Designing a minibinder against a GST N-terminal domain-containing protein

A binder must compensate for the water it strips from its target. At this site on a GST N-terminal domain-containing protein, that means dealing with a chemically mixed surface, where helices and a loop place aromatic and small nonpolar side chains beside polar and positively charged ones. Every structure and binding outcome described here is predicted by computation, not measured.

Target sequence: MSVSSQTTSFSLYHHRSCPFCAYTRSAMKPIDIEVEERDIVRNPAYRSELINGGGRAQVPCLRIESKGKVRWLYESQDIVRYLQRHAAQSADHNQTA

The starting minibinder has 87 residues: SFNPAFDIDEYFEAFFELDDEEQSFVFEKFLEFFLKLLENGQKVSDEFIEFYIDFAEEIKRKNPKLFRENAEIIFEIKLLLLKLKKQ

Backbone model:
């Protein structure tokens, strides 16, 4: 029986014309966390999701779903810090020799 | 090896399709963000530093008015980047 090593799911709302999104995606690269990327220009449904859930069309925005609750986190530095802390906590729990 | 999902040429094409007001708003907000990030000592990958340098040079070429309006903060960022490369 497989058990997910990641109990929280992450989706990053972004678009290619935004340097904040470029920064966030670059900073996320060394973080070993699965994050679904949702390009709001290529898929208008993602833009609608962002507005309806997060309250505004601002990117980047991280959708965090855990235990049936959804949180919408804006601001590039907050997103990166959150993912870094989450990865560090997961690595600590999985550190077994 | 470089991840093709981060294609700098596609990024520049998308950015410069914005109208002048949007280009100015996005670029100026980003410069404020990036300056504060560097002043706070946040680590930034060499790959993103290269992206920023190329982006600022492309702004200089394609929207020189926007570059000149922000020359002081761009220069300040350049000085901070040189300081971070110090061995």
């Amino acid at each position: 029986m497989s058990v997910s090593s990641q109990t929280t799911s992450f989706s990053l709302y972004h678009h290619r014309s935004c340097p904040f999104c470029a920064y966030t995606r670059s900073a996320m690269k060394p973080i070993d966390i699965e994050v679904e990327e949702r390009d709001i220009v290529r898929n208008p449904a993602y833009r609608s999701e962002l507005i309806n859930g997060g309250g505004r069309a601002q990117v980047p925005c991280l959708r965090i779903e855990s235990k049936g609750k959804v949180r919408w986190l804006y601001e590039s530095q907050d997103i990166v810090r959150y993912l870094q802390r989450h990865a560090a906590q997961s690595a600590d729990h999985n550190q077994t020799a | 090896s470089f991840n093709p999902a981060f294609d700098i040429d596609e990024y520049f094409e998308a950015f410069f399709e914005l109208d002048d007001e949007e280009q100015s708003f996005v670029f100026e907000k980003f410069l404020e963000f990036f300056l504060k990030l560097l002043e706070n000592g946040q680590k930034v990958s060499d790959e993103f530093i290269e992206f920023y340098i190329d982006f600022a040079e492309e702004i200089k070429r394609k929207n020189p008015k926007l570059f000149r309006e922000n020359a002081e903060i761009i220069f300040e960022i350049k000085l901070l980047l040189l300081k971070l490369k110090k061995q």

Each trial makes changes to the template, the best design so far, and is compared with it. The starting design cannot be placed reliably on the target, so its contacts are unknown.

Trial 1 makes F2K/F30D, putting charges in place of the binder's Phe2, in a loop, and Phe30, in helix 2. The variant is predicted to bind more weakly. Its placement is also uncertain, and the effects of the two changes cannot be separated.

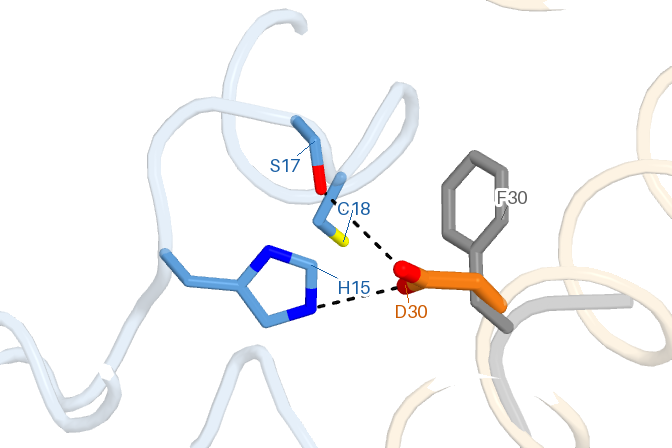
F30D near target His15, Ser17 and Cys18, with the old binder overlaid on the new pose, the old side chain gray, the new one orange and target residues blue. Throughout, dashed lines are the polar contacts of just the one model drawn; the text counts only contacts that most of the models share.

Trial 2 changes the same helix 2 phenylalanine alone, with F30S. The modelled interaction gets weaker. No dependable contacts emerge, but small, polar serine may give up nonpolar surface needed by the fold or the interface.

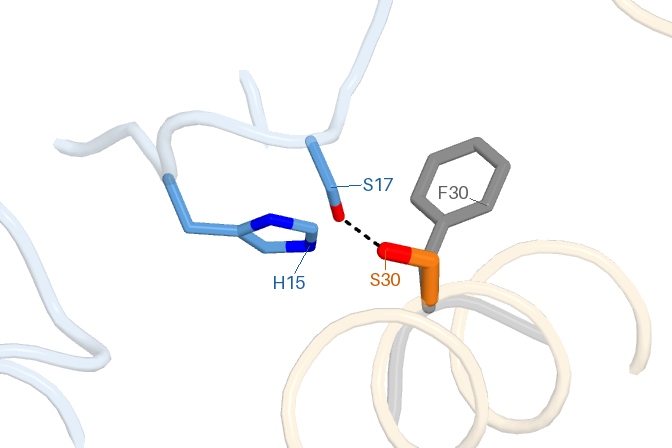
F30S in superimposed binders, with target His15 and Ser17.

Trial 3, F33A, trims another phenylalanine in helix 2 to a methyl side chain. The change is predicted to be tolerated, with binding about the same, and the template is retained. With the complex still ill defined, contacts offer no explanation.

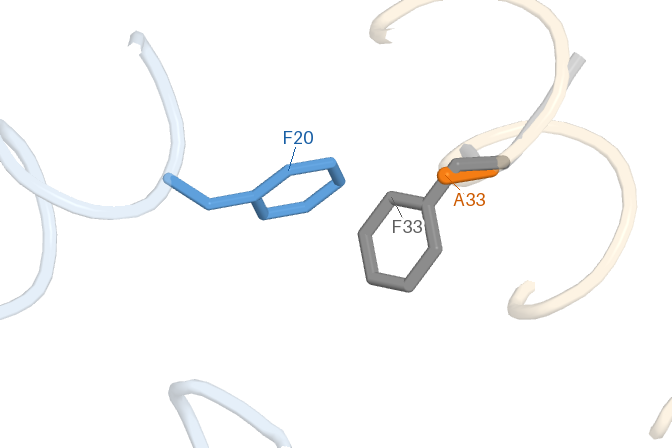
F33A in superimposed binders, with target Phe20.

Trial 4, F15L/L37F, removes an aromatic ring from helix 1 and adds one to helix 2. The pair is predicted to impair binding. There is no trustworthy arrangement from which to tell which change is responsible.

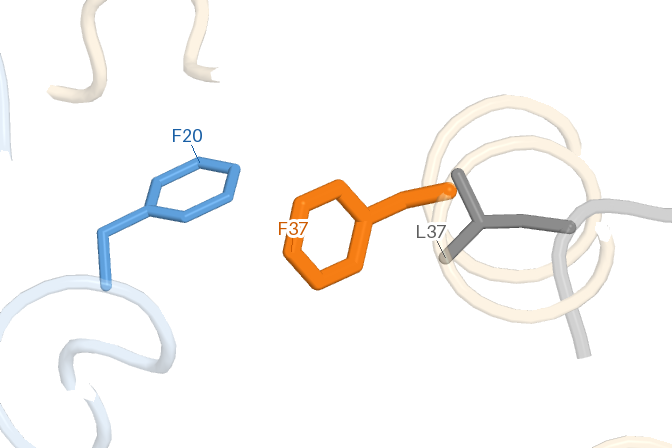
L37F in superimposed binders, with target Phe20.

Trial 5 returns to binder position 30 with F30L, which keeps it hydrophobic. This variant is predicted to bind more weakly, and its placement remains unresolved. Since neither serine nor leucine stands in for phenylalanine, the size or shape of the ring may matter.

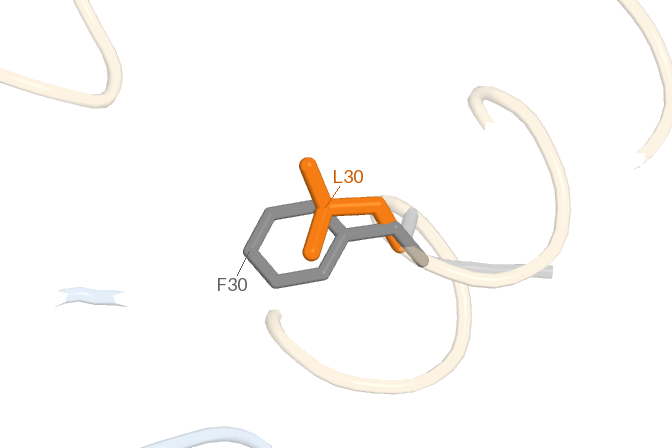
F30L in superimposed binders, with no target residue close enough to be drawn.

Trial 6, F48W, enlarges an aromatic side chain in helix 3. The change is predicted to be damaging. Tryptophan may be too bulky here, although no reliable contacts are available to test that idea.

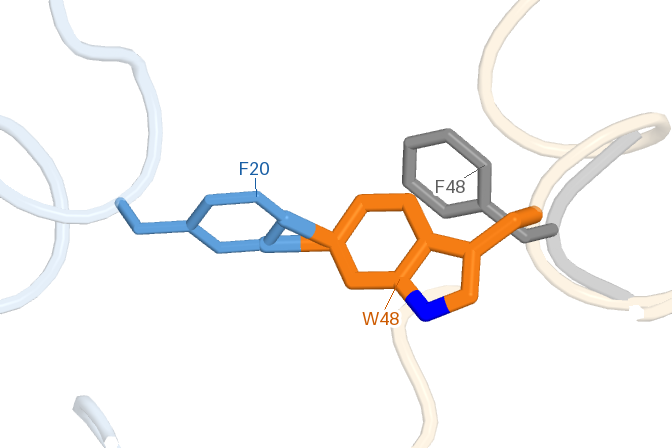
F48W in superimposed binders, with target Phe20.

Trial 7, Y11F/F48L, removes the hydroxyl from binder Tyr11 in helix 1 and puts a smaller side chain at position 48. The variant is predicted to bind more tightly and becomes the template. It also has a well-defined place on the target. Binder Phe11 rests against target Ser17, Cys18, Pro19 and Ala22, while binder Leu48 meets target Tyr23 and Gln77. Phenylalanine may avoid the cost of burying an unpartnered hydroxyl, and leucine may fit where rings are crowded, but neither change can be credited alone.

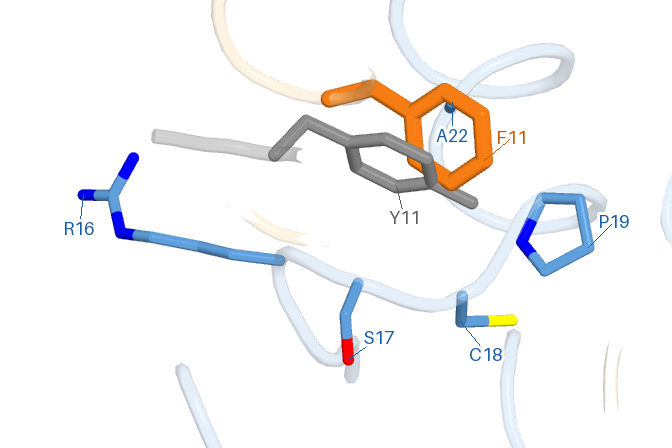
Y11F with target Arg16, Ser17, Cys18, Pro19 and Ala22.

Trial 8 makes V26A/E47K. Binder Val26, in helix 2, lies against target Pro19, and binder Glu47, in helix 3, grazes target Tyr23 and Ala27. The modelled interaction gets much weaker, and the binder's placement becomes uncertain. Alanine may leave a gap beside the proline, or lysine may be unwelcome near an already positive site.

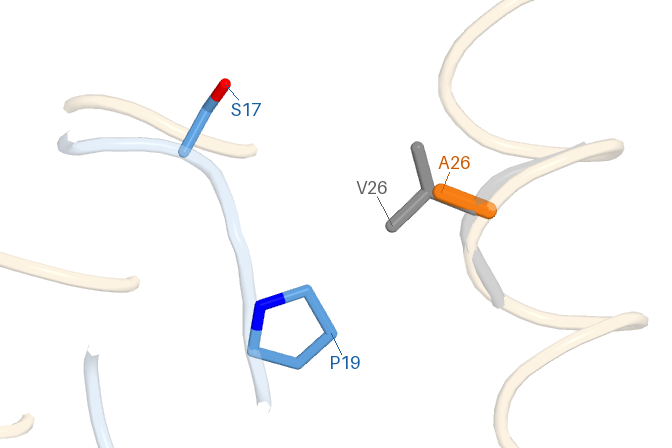
V26A overlaid on the template's pose, with target Ser17 and Pro19.

Trial 9 makes K43E/F55W. The binder's loop residue Lys43 has a backbone hydrogen bond with target Gln77, and its Phe55, in helix 3, contacts target Pro19. Together the changes are predicted to impair binding. The new contacts cannot be assigned with confidence. The larger ring might crowd the proline, though the charge reversal could also contribute.

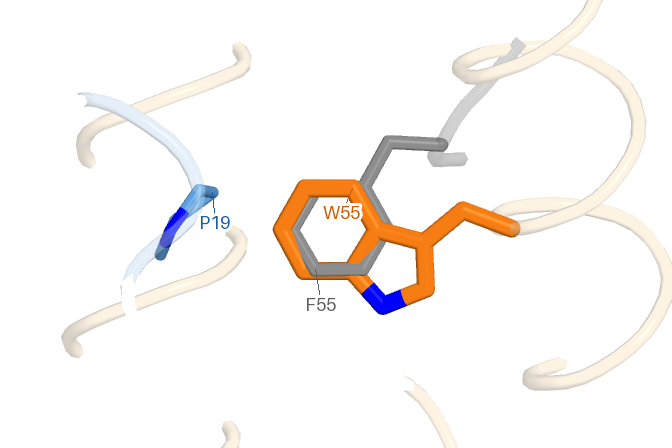
F55W with target Pro19.

Trial 10, F11L/F55E, replaces two binder rings that meet at target Pro19, with Phe11 also covering target Ser17, Cys18 and Ala22. The variant is predicted to bind far more weakly and has no clear orientation. Leucine may cover this stretch less fully, and burying glutamate against a proline is likely to be costly.

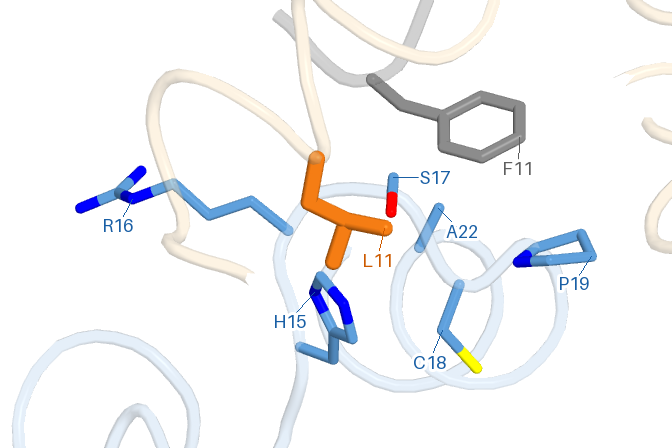
F11L overlaid on the template's pose, with target His15 through Pro19 and Ala22.

Trial 11 makes A14E/F30M. Binder Ala14, in helix 1, sits against target Arg16 and Ser17, and binder Phe30 against target Pro19 and Phe20. The pair is predicted to be severely damaging, leaving no credible arrangement. Glutamate could in principle pair with the arginine, but it may lack room. Loss of the ring at position 30 is another plausible cause, consistent with the earlier replacements there.

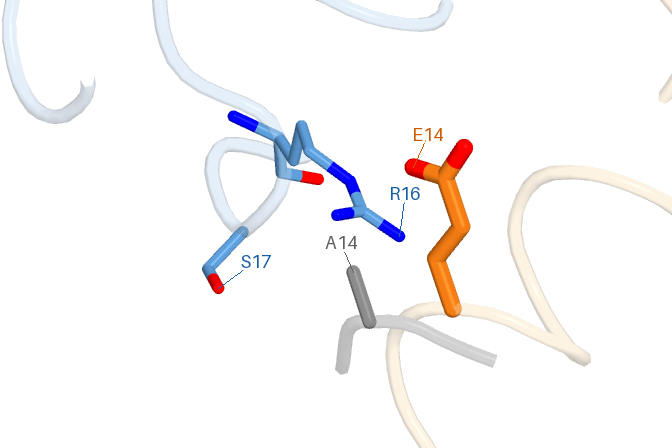
A14E with target Arg16 and Ser17.

Trial 12, F15G, removes a helix 1 side chain that only brushes target Ser17. The modelled interaction gets much weaker, and the complex is no longer well defined. So light a contact does not explain so large a loss. The ring may support the binder's own core, and flexible glycine tends to destabilize helices.

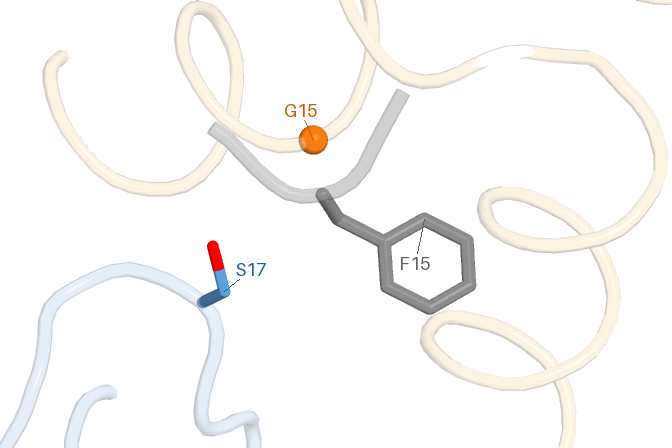
F15G with target Ser17.

Trial 13 makes L18I/F51I. Binder Leu18, in a loop, contacts target Ser17, while binder Phe51, in helix 3, spans target Pro19, Ala22 and Tyr23. The changes are predicted to impair binding greatly, and no reliable placement remains. Both positions stay hydrophobic, which suggests that shape or size matters at one or both.

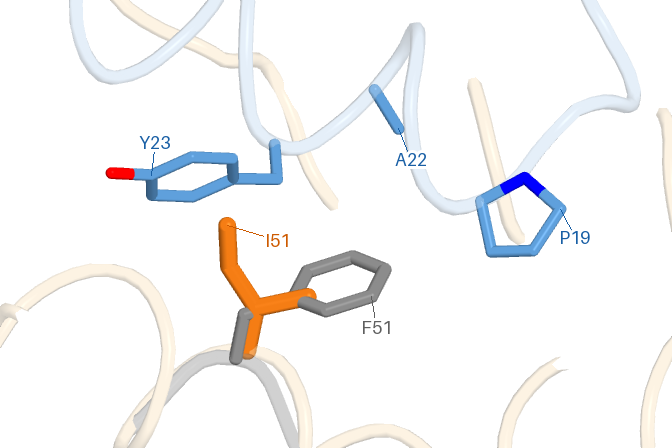
F51I overlaid on the template's pose, with target Pro19, Ala22 and Tyr23.

Trial 14, E47L, replaces the binder glutamate that skims target Tyr23 and Ala27. The change is predicted to be advantageous and enters the template. Leucine touches the same residues just as lightly, so the contacts do not account for the gain. An uncharged, helix-favoring side chain may suit this edge better than glutamate or the lysine of trial 8.

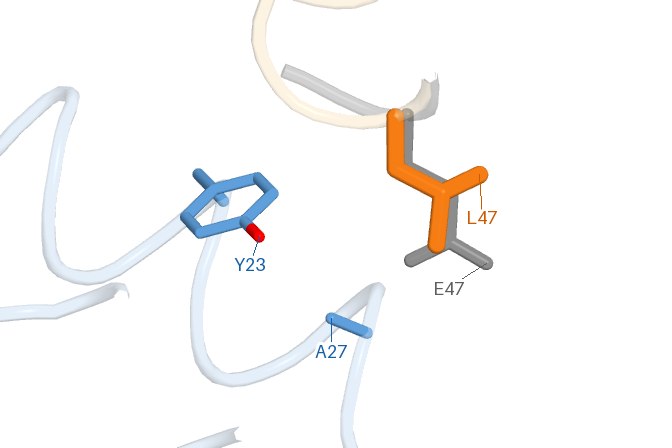
E47L with target Tyr23 and Ala27.

Trial 15, F51S, changes only the binder ring that lies across target Pro19, Ala22 and Tyr23. The variant is predicted to bind much more weakly and cannot be positioned with confidence. Serine probably leaves this nonpolar patch uncovered. A need for the broad ring would also fit the result with isoleucine in trial 13.

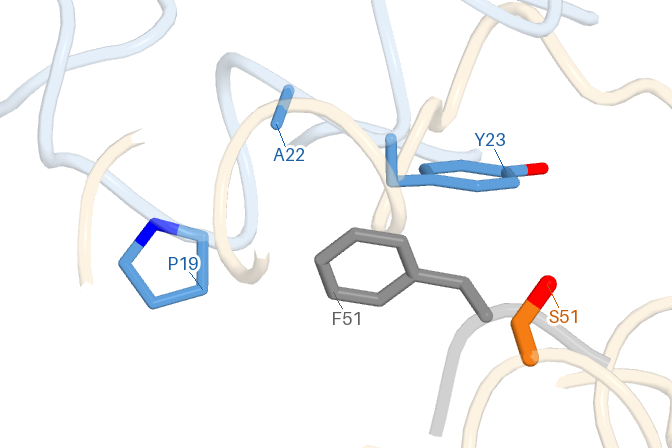
F51S overlaid on the template's pose, with target Pro19, Ala22 and Tyr23.

Trial 16 makes E10W/L37S. Binder Glu10, in helix 1, forms a salt bridge with target Arg25, and binder Leu37 just reaches target Gln77. The combination is predicted to be highly damaging, and its contacts are uncertain. Tryptophan cannot preserve the ion pair, and serine may weaken hydrophobic packing around helix 2. Either could contribute.

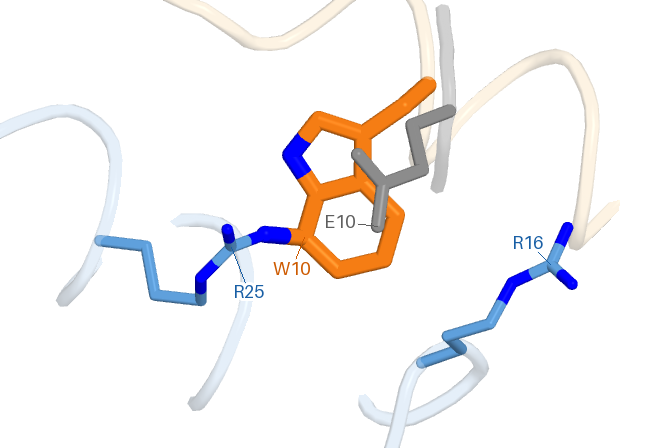
E10W with target Arg16 and Arg25.

Trial 17, S45D, adds negative charge in a binder loop, where Ser45 hydrogen-bonds to target Tyr23. The modelled interaction gets stronger, and this variant becomes the template. Asp45 keeps that hydrogen bond, settles against target Gln77 with a backbone hydrogen bond, and forms a salt bridge with target Arg81. The carboxylate probably helps by complementing the arginine while still offering the tyrosine a polar partner.

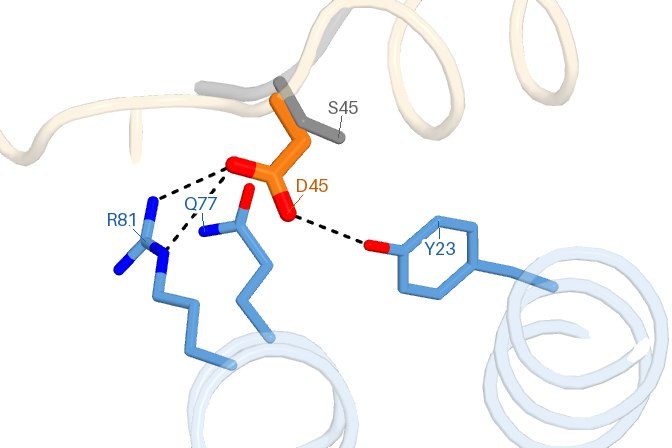
S45D with target Tyr23, Gln77 and Arg81.

Trial 18 makes L37M/K43R. Binder Leu37 has marginal contact with target Gln77, and binder Lys43 now has backbone hydrogen bonds with target Gln77 and Arg81. The pair is predicted to improve binding and is carried forward. Met37 lies against target Phe20, while Arg43 keeps the backbone bonds but brings its positive charge close to target Arg81. Elsewhere, binder Glu10 loses its salt bridge with target Arg25, and binder Asp45 its hydrogen bond to target Tyr23. The new packing by flexible methionine may outweigh these costs, although neither change is tested alone.

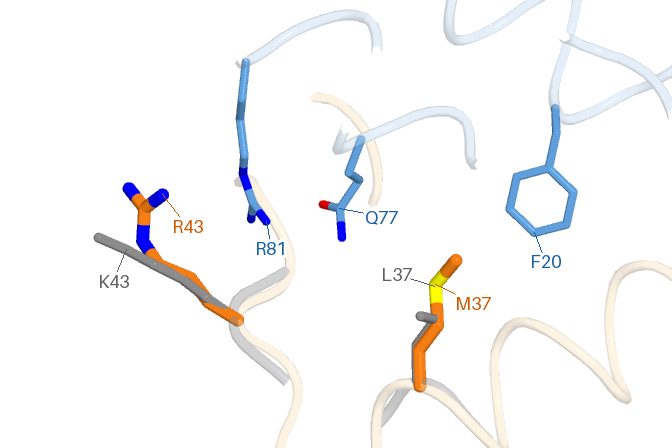
L37M/K43R with target Phe20, Gln77 and Arg81.

The best design overall is that of trial 18, carrying Y11F/L37M/K43R/S45D/E47L/F48L. It is predicted to bind far more tightly than the starting design, through a confidently modelled interface.

Final sequence: SFNPAFDIDEFFEAFFELDDEEQSFVFEKFLEFFLKMLENGQRVDDLLIEFYIDFAEEIKRKNPKLFRENAEIIFEIKLLLLKLKKQ

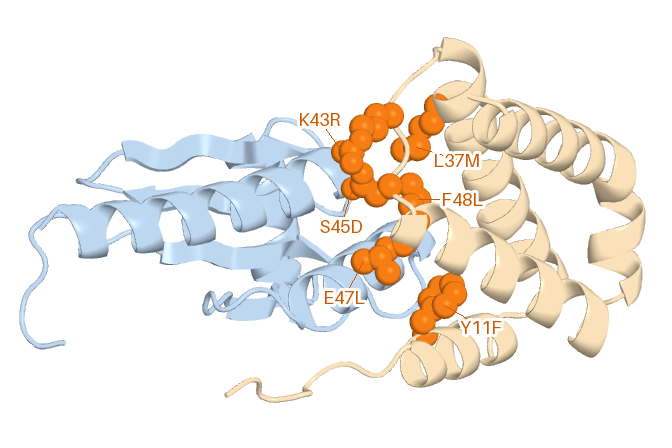
The whole final complex, with the target pale blue, the binder pale orange and side chains that differ from the start as orange spheres.

The predictions favor a closely fitted nonpolar surface around target Pro19, Phe20, Ala22 and Tyr23. The binder's Phe11, Phe30, Phe51 and Phe55 surround the proline together with Val26, and single changes support the rings at positions 30 and 51 most directly. Binder Met37 and Leu48 add nonaromatic hydrophobic contact with target Phe20. Binder Phe33 touches it too, though that ring appears dispensable in the starting design. Along the target's loop, the favored binder keeps a small Ala14, a hydrophobic Leu18 and, perhaps for its own fold, Phe15.

At the edges, the predictions favor leucine at binder position 47 beside target Ala27, aspartate at 45 opposite target Arg81, and a loop that preserves backbone hydrogen bonds at 43 and 45. Binder Phe6 also covers target Ala22, Arg25 and Ser26, although its importance is untested. The predictions argue against smaller side chains at binder positions 30 and 51, glycine at 15 and tryptophan at 48. Less certainly, because the evidence comes from paired changes, they also disfavor glutamate at 14 or 55, lysine at 47, and trimming the side chains at 11, 26 or 37.